Reshaping an antibody against a halobacterial TrmB regulator

Our target was TrmB, a sugar-specific transcriptional regulator from Halobacteria, or possibly one domain of it. The site lay mainly on helices, with adjoining loops and a little strand.

Target sequence: MSLSTTQPTATATDAARDVPATLQSPRTKLVYLYLAQGEASVDALQADLDISKITLYPILQTLAGHGLVERADGETFRCC

The starting antibody Fv, numbered sequentially along each chain: VH: QVKLVQSGAEVKKPGASVKVSCKASGYDITLHQTAWVRQAPGQGLEWIGEIDLLLDYRNYAQKFQGRATMTADTSTSTVYMELSSLRSEDTAVYYCARFNNEYPYFDVWGQGTTVTVSS VL: DIQMTQSPSSLSASVGDRVTITCQASQDISDDLNWYQQKPGKAPKLLIYYADNLESGVPSRFSGSGSGTDYTFTISSLQPEDIATYYCQQDSGSTLTFGGGTKVEIK

Predicted starting complex, target first:
């Protein structure tokens, strides 16, 4: 018999919380999960996650290079 | 086999500009940030700035804002740093360096380019 | 900018000695600190990243520790090939800054 009904129904944001196995650093995973819940600016990422811009831009480049995020508008990023 | 090869030594007069090249091989320069660091004779390391080609982002140390300009030519896998309004205090070895993908540390360095500013 | 105060500026030690170098940041940098080795006439080489992580291929006699504003780099048993200048570098601020360096020599 199927057990496919054994879930709390995930919201779209819950379903997007899976972290790709290719990501290495905890901060890269954290930024990805934050963006999975909605787009955010670099300033918002810095303020909410307490990550400096000097660290954030390499993280965003890594995520963008894996096709996981994209620049939306100005300095705003979102999950692909 | 990741490698950064820089242009040769330069001698400049005060007030001139210098443009140093950094040719990458063994990786795609659009997938790593490139930084520039200098070292005056007998002195420590000083960060100038960084360029991210994928995200079209440049960040300069406050001291170099307005004087340093970083550009690239992806068809030749080459990053450039130009420093204008040169002074004798700009005499240094200039390094390019590649950032690690997920941490901002310099995992590959060029051999350095000596820039001498003298009258 | 975050200022990095590195101590000592130089030291001289014997082969087999334990060597300790410190860096103090002007504010909490939350382990955003790297250590580099630079031999004369050469570009720097990364040894330790994120305060205490050893880069691949770096001998285990090198280690890092610390938190907040105070960080320590240790060579557990100094070897002749460890003659170099060592630098800390923070990546917590809006810009990167290096410590002033520590020149290590063999007696």
């Amino acid at each position: 018999m199927s057990l496919s009904t054994t879930q709390p129904t995930a919201t779209a944001t819950d379903a997007a919380r899976d972290v790709p196995a290719t990501l290495q650093s905890p901060r890269t995973k954290l930024v990805y999960l934050y963006l999975a819940q909605g787009e955010a600016s670099v300033d918002a990422l810095q303020a909410d996650l307490d990550i400096s811009k000097i660290t954030l831009y390499p993280i965003l480049q890594t995520l963008a290079g894996h096709g996981l995020v994209e620049r939306a508008d100005g300095e705003t990023f979102r999950c692909c | 086999q990741v490698k950064l090869v820089q242009s040769g030594a330069e001698v400049k007069k005060p007030g001139a500009s210098v443009k140093v090249s950094c040719k990458a091989s063994g990786y795609d320069i659009t997938l790593h940030q490139t930084a520039w660091v200098r070292q005056a004779p007998g002195q420590g390391l000083e960060w100038i700035g960084e360029i991210d080609l994928l995200l079209d982002y440049r960040n300069y140390a406050q001291k170099f804002q307005g004087r340093a300009t970083m550009t690239a030519d992806t068809s030749t896998s080459t990053v450039y740093m130009e420093l204008s309004s040169l002074r004798s205090e700009d005499t240094a070895v200039y390094y390019c360096a590649r950032f690690n993908n997920e941490y901002p540390y310099f995992d590959v360095w060029g051999q350095g380019t000596t820039v001498t500013v003298s009258s | 900018d975050i200022q990095m105060t590195q101590s000592p500026s130089s030291l001289s030690a014997s082969v087999g000695d334990r060597v300790t170098i410190t860096c103090q940041a002007s504010q909490d940098i939350s382990d955003d600190l790297n250590w580099y080795q630079q031999k004369p006439g050469k570009a720097p080489k990364l040894l330790i990243y994120y305060a205490d992580n050893l880069e691949s291929g770096v001998p285990s006699r090198f280690s890092g520790s610390g938190s907040g504003t105070d960080y320590t780099f240790t060579i557990s048993s100094l070897q002749p090939e460890d003659i170099a200048t060592y630098y800390c570098q923070q990546d917590s601020g809006s810009t990167l800054t290096f410590g002033g360096g520590t020149k290590v020599e063999i007696k």

All structures and effects on binding here came from computation, not experiment. A script chose the mutations, each step building on the best design so far, the current lead.

We began with heavy Y57F + light D32P. The tyrosine had packed on target Tyr57, and the aspartate had formed a salt bridge with target Arg27. Predicted affinity turned out lower. No reliable pose emerged; losing the salt bridge may have hurt, but the mutations were not separated.

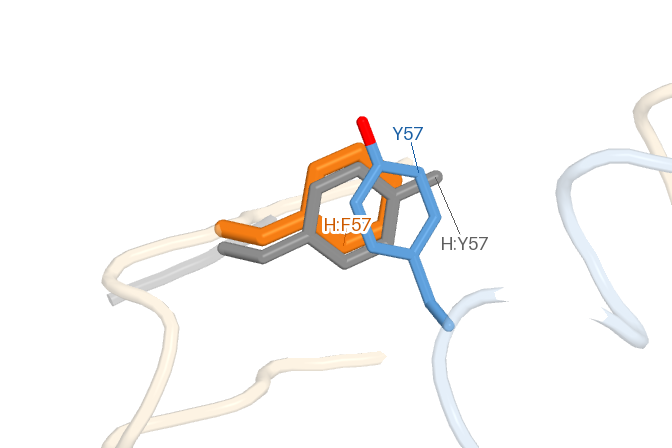
Heavy Y57F beside target Tyr57, with the old side chain gray, the new one orange and target residues blue. Dashes in these pictures mark polar contacts in a single prediction; the text goes by what most predictions agree on, which may be fewer bonds.

In heavy L54H + light S92L, the leucine had rested on target Gln61 and Ala64, and the serine had made a backbone hydrogen bond with target Ser52. Afterward, computed affinity was much lower. The complex could not be modelled with confidence, leaving the cause open.

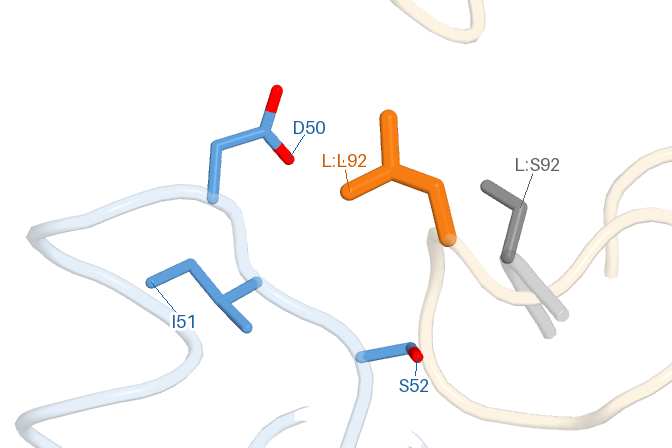
Light S92L near target Asp50, Ile51 and Ser52.

Next came light D91T + S94W. The aspartate had backbone hydrogen bonds with target Ser52 and Thr55, while the serine had no consistent contact. This variant was expected to bind less tightly than the current lead. Again the pose was uncertain, so contacts offered no explanation.

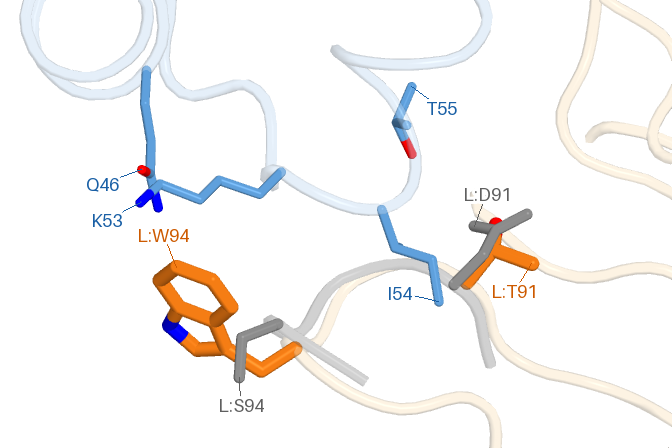
Light D91T + S94W with target Gln46, Lys53, Ile54 and Thr55.

Heavy H32I replaced a histidine that only grazed target Gln61. With it included, the binder was predicted to track the current lead closely. Isoleucine was just as peripheral, suggesting this side chain mattered little.

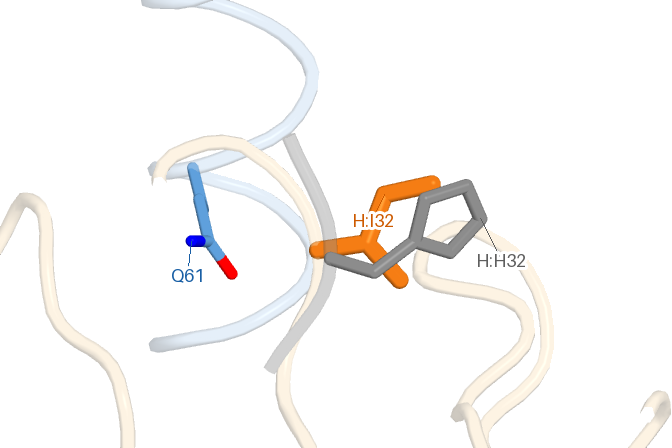
Heavy H32I near target Gln61.

Heavy L54V + D56N changed the leucine on target Gln61 and Ala64, and an aspartate brushing target Arg71. The pair seemed to leave modelled affinity about where it was. Valine hardly reached Gln61 and asparagine stayed marginal, so the leucine's packing was perhaps dispensable.

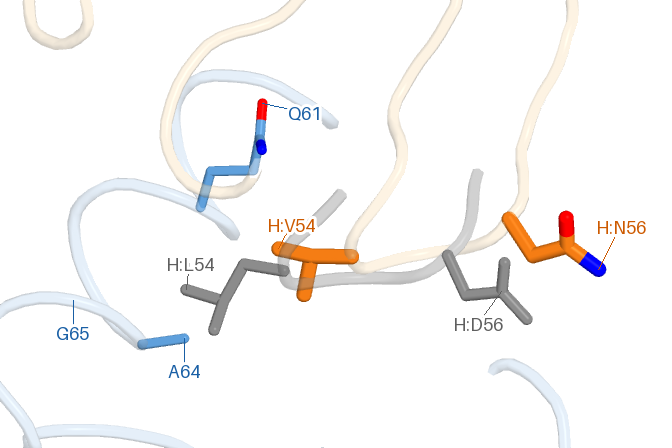
Heavy L54V + D56N with target Gln61, Ala64 and Gly65.

Light S92R altered the serine with a backbone bond to target Ser52. Swapped into the current lead, it boosted predicted binding, and we kept it. Arginine formed a salt bridge with target Asp50 and hydrogen-bonded to its backbone. A long, positive side chain probably suited this acidic spot, offering what the earlier leucine could not.

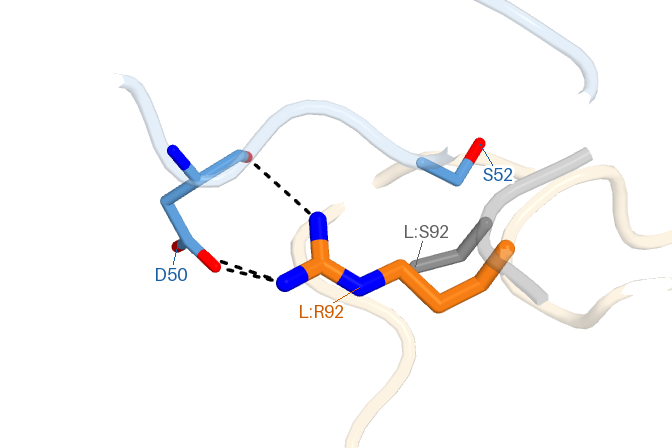
Light S92R with target Asp50 and Ser52.

In heavy Q33S + E102K, the glutamine had packed on target Pro58 and made a backbone hydrogen bond with Gln61. The glutamate had bonded to the backbone of target Gln24 and Ser25, packing against both and Thr28. Computed affinity came out lower. The antibody adopted a different pose, with serine bonding to target Lys29 and lysine skimming target Leu30, Asp48 and Leu49. Either mutation might have removed an anchor.

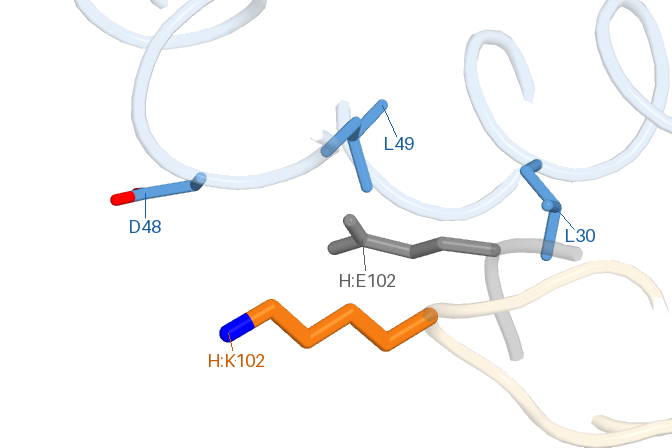
Heavy E102K near target Leu30, Asp48 and Leu49, with the old binder laid onto the new pose.

Heavy L55H replaced a leucine nestled against target Leu60, Gln61 and Phe77, with a backbone bond to Arg71. After this mutation, predicted affinity was lower. Histidine packed only on target Tyr57 and Gln61, and despite new packing elsewhere, heavy Gln33 and Asp52 lost their bonds to Gln61. A polar ring apparently fitted this greasy patch poorly.

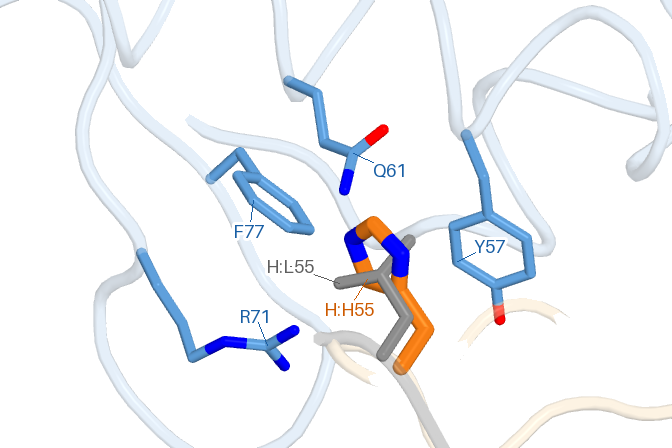
Heavy L55H with target Tyr57, Gln61, Arg71 and Phe77, the old binder laid onto the new pose.

Light D91T then returned alone, replacing the aspartate with a backbone bond to target Ser52. The variant was expected to bind more tightly, and became the current lead. Threonine kept that bond and packed on target Ile54, as heavy Pro104 now did too. Its methyl group likely suited isoleucine better than a carboxylate had. This cast suspicion on light S94W in the earlier pair.

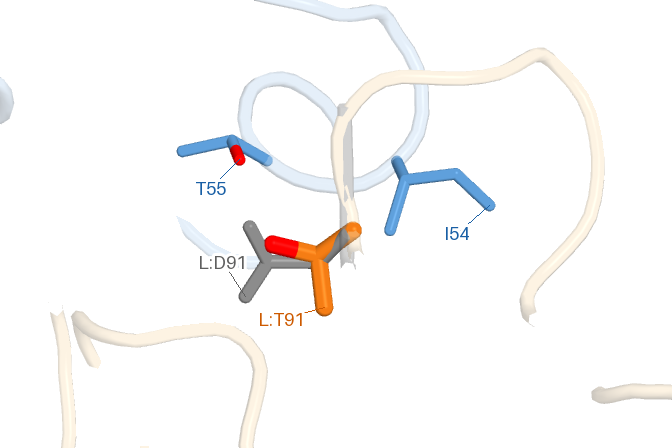
Light D91T with target Ile54 and Thr55.

Heavy E102F changed the glutamate that lay along target Leu23, Gln24, Ser25 and Thr28, hydrogen-bonding to Thr28 and the backbone of Gln24 and Ser25. Carrying it, the binder was predicted to fall far short of the current lead. Phenylalanine managed only packing on Gln24 and a backbone bond with Ser25, and light Arg92 ended up near the like-charged target Arg27. The carboxylate's hydrogen bonds were probably crucial, consistent with the lysine variant.

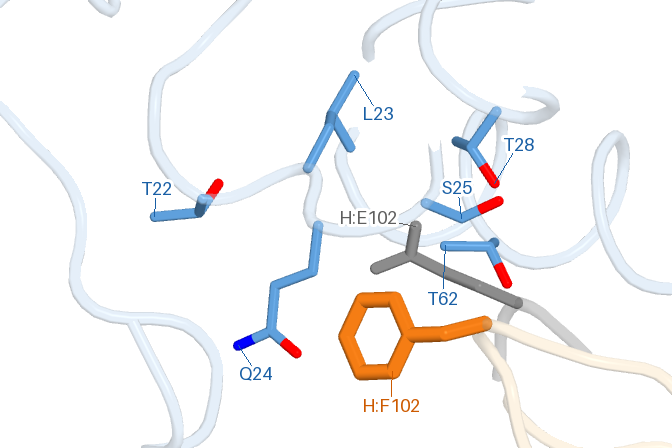
Heavy E102F with target Thr22 through Ser25, Thr28 and Thr62.

In heavy N101K + light S94W, the asparagine had packed on target Thr62 and made a backbone bond with it, while the serine grazed target Ile54. Together they appeared to leave computed affinity lower. Lysine kept the bond but lost the packing, and tryptophan added nothing. Tryptophan had now featured in two setbacks, though never alone.

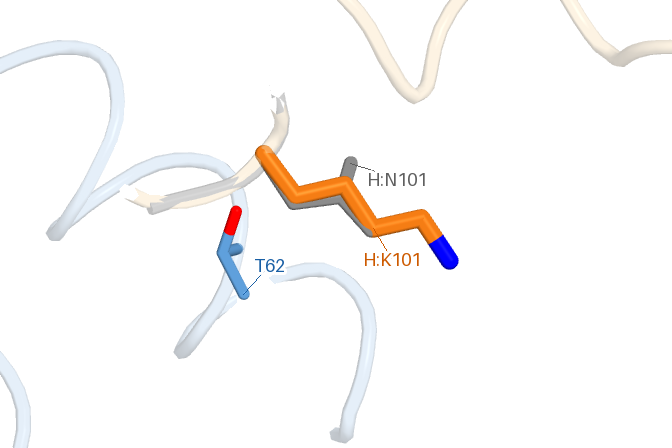
Heavy N101K beside target Thr62.

Heavy Q33M + light T95S replaced the glutamine contacting target Pro58 and Gln61, and a threonine just touching target Ile54. In the current lead, the pair boosted modelled binding, and both stayed. Methionine packed on target Tyr57 and Pro58, while serine remained peripheral. Hydrophobic packing may have outweighed the hydrogen bonds lost to Gln61, but neither mutation was isolated.

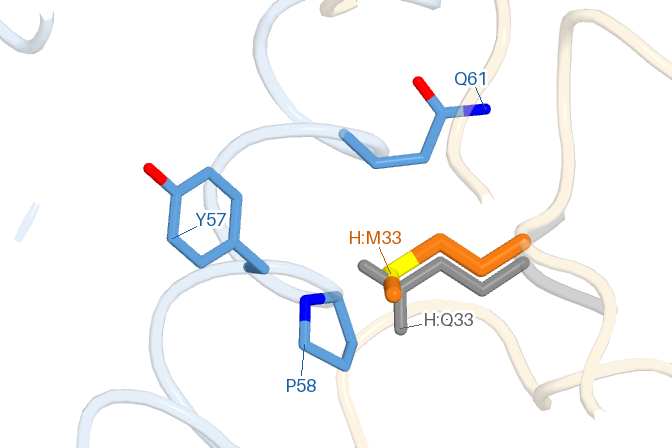
Heavy Q33M with target Tyr57, Pro58 and Gln61.

Heavy D52S + F99Y changed an aspartate resting on target Gln61 and a phenylalanine on target Pro58. Predicted affinity turned out higher, so both were carried forward. Serine restored a hydrogen bond to Gln61, whereas tyrosine scarcely touched Pro58. That bond was a plausible contributor, though the credit could not be divided.

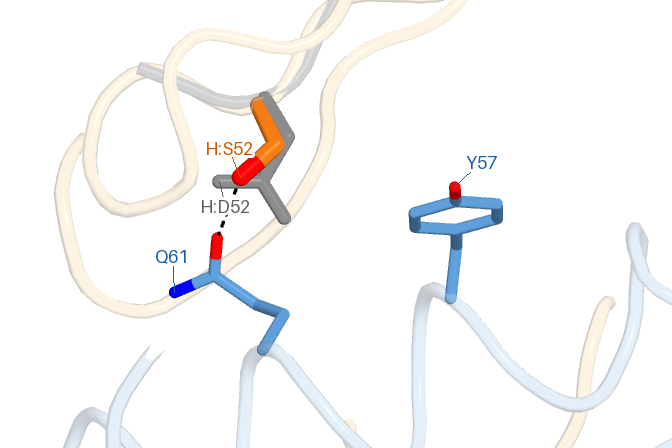
Heavy D52S with target Tyr57 and Gln61.

Heavy Y103F removed the hydroxyl from a ring packed on target Ser25. Afterward, computed affinity was about the same, and the current lead stood. Phenylalanine packed there too, so the hydroxyl seemed unnecessary.

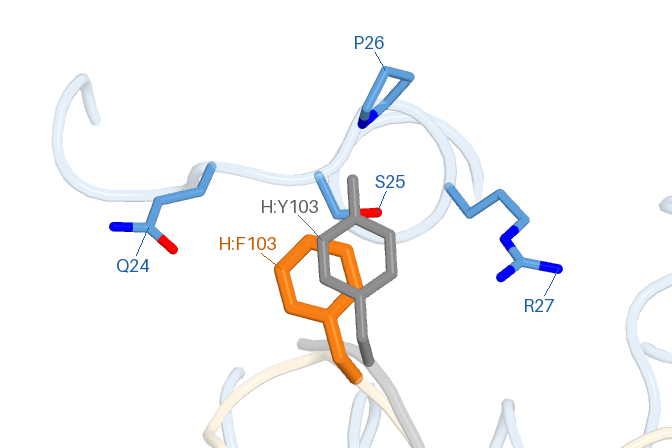
Heavy Y103F with target Gln24 through Arg27.

In heavy M33Q + light T91S, the methionine had covered target Tyr57, Pro58 and Gln61, and the threonine had packed on target Ile54 and bonded to Ser52. This variant was expected to bind less tightly. Glutamine kept the same neighbours and serine kept the backbone bond, but both light Ser91 and heavy Pro104 lacked the Ile54 packing. That fitted a role for threonine's methyl, although losing methionine could also have counted.

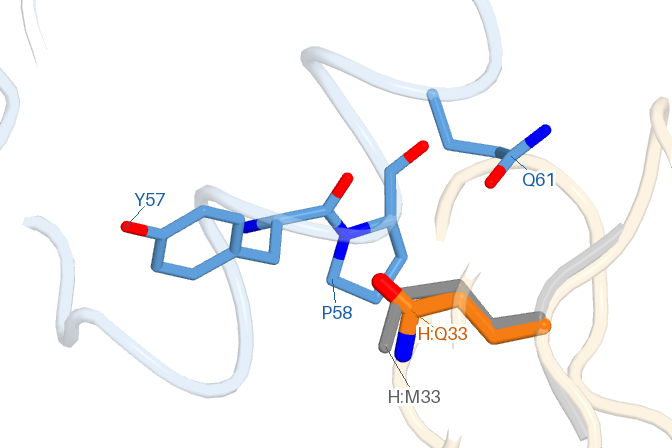
Heavy M33Q with target Tyr57, Pro58 and Gln61.

Heavy Y57D replaced the ring lying against target Tyr57. With it, the binder was predicted to underperform the current lead. Aspartate gained a salt bridge with target Arg71 but sat near the negative target Glu75, and heavy Asp56 lost its backbone bond to Arg71. The new charge pair apparently could not repay the repulsion and lost contacts.

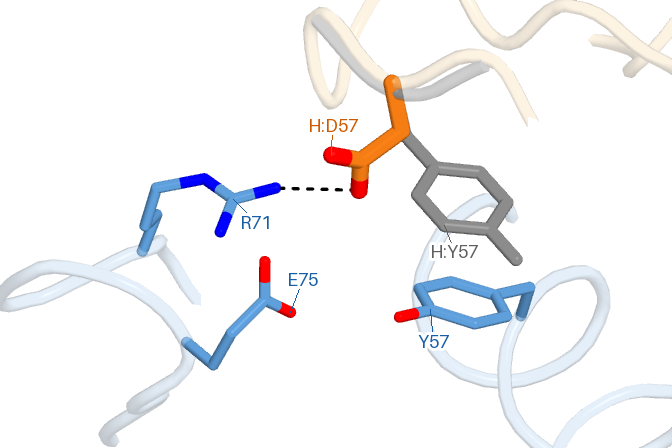
Heavy Y57D with target Tyr57, Arg71 and Glu75.

Light Y50L changed a tyrosine packed on target Arg27. It seemed to leave predicted affinity roughly where it was, and was not adopted. Leucine barely reached the arginine, suggesting that this packing contributed little.

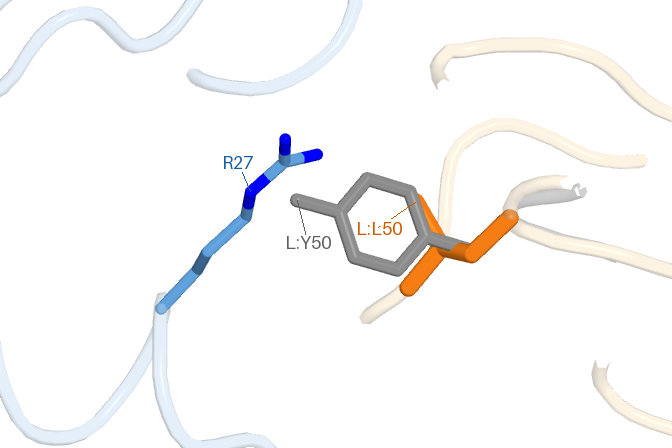
Light Y50L beside target Arg27.

The best design overall therefore carried heavy Q33M + D52S + F99Y and light D91T + S92R + T95S. Its modelled interface was confident, and it was predicted to bind far better than the start.

Its sequence: VH: QVKLVQSGAEVKKPGASVKVSCKASGYDITLHMTAWVRQAPGQGLEWIGEISLLLDYRNYAQKFQGRATMTADTSTSTVYMELSSLRSEDTAVYYCARYNNEYPYFDVWGQGTTVTVSS VL: DIQMTQSPSSLSASVGDRVTITCQASQDISDDLNWYQQKPGKAPKLLIYYADNLESGVPSRFSGSGSGTDYTFTISSLQPEDIATYYCQQTRGSSLTFGGGTKVEIK

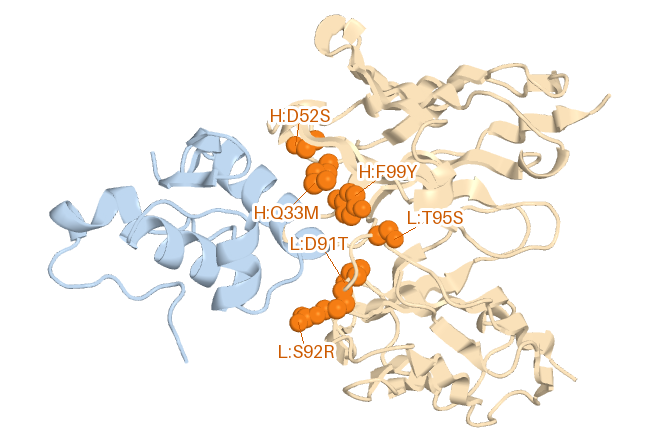
The whole final complex, target pale blue and binder pale orange, with side chains that differ from the start as orange spheres.

So what did this target want? The predictions favored glutamate at heavy 102, bonding to the target around Gln24, Ser25 and Thr28, and arginine at light 92, pairing with target Asp50. They favored hydrophobic contact from leucine at heavy 55 on target Leu60 and Phe77, and from threonine at light 91 on target Ile54, along with tyrosine at heavy 57 against target Tyr57. Less certainly, they supported methionine at heavy 33 over target Pro58, serine at heavy 52 bonding to target Gln61, and keeping light Asp32 opposite target Arg27. Heavy 32, heavy 103 and light 50 tolerated the replacements tried.

The predictions argued against phenylalanine at heavy 102, histidine at heavy 55, aspartate at heavy 57 and, from paired mutations only, lysine at heavy 102 and tryptophan at light 94. Above all, they favored preserving the glutamate's hydrogen bonds and keeping nonpolar groups against the target's nonpolar patches.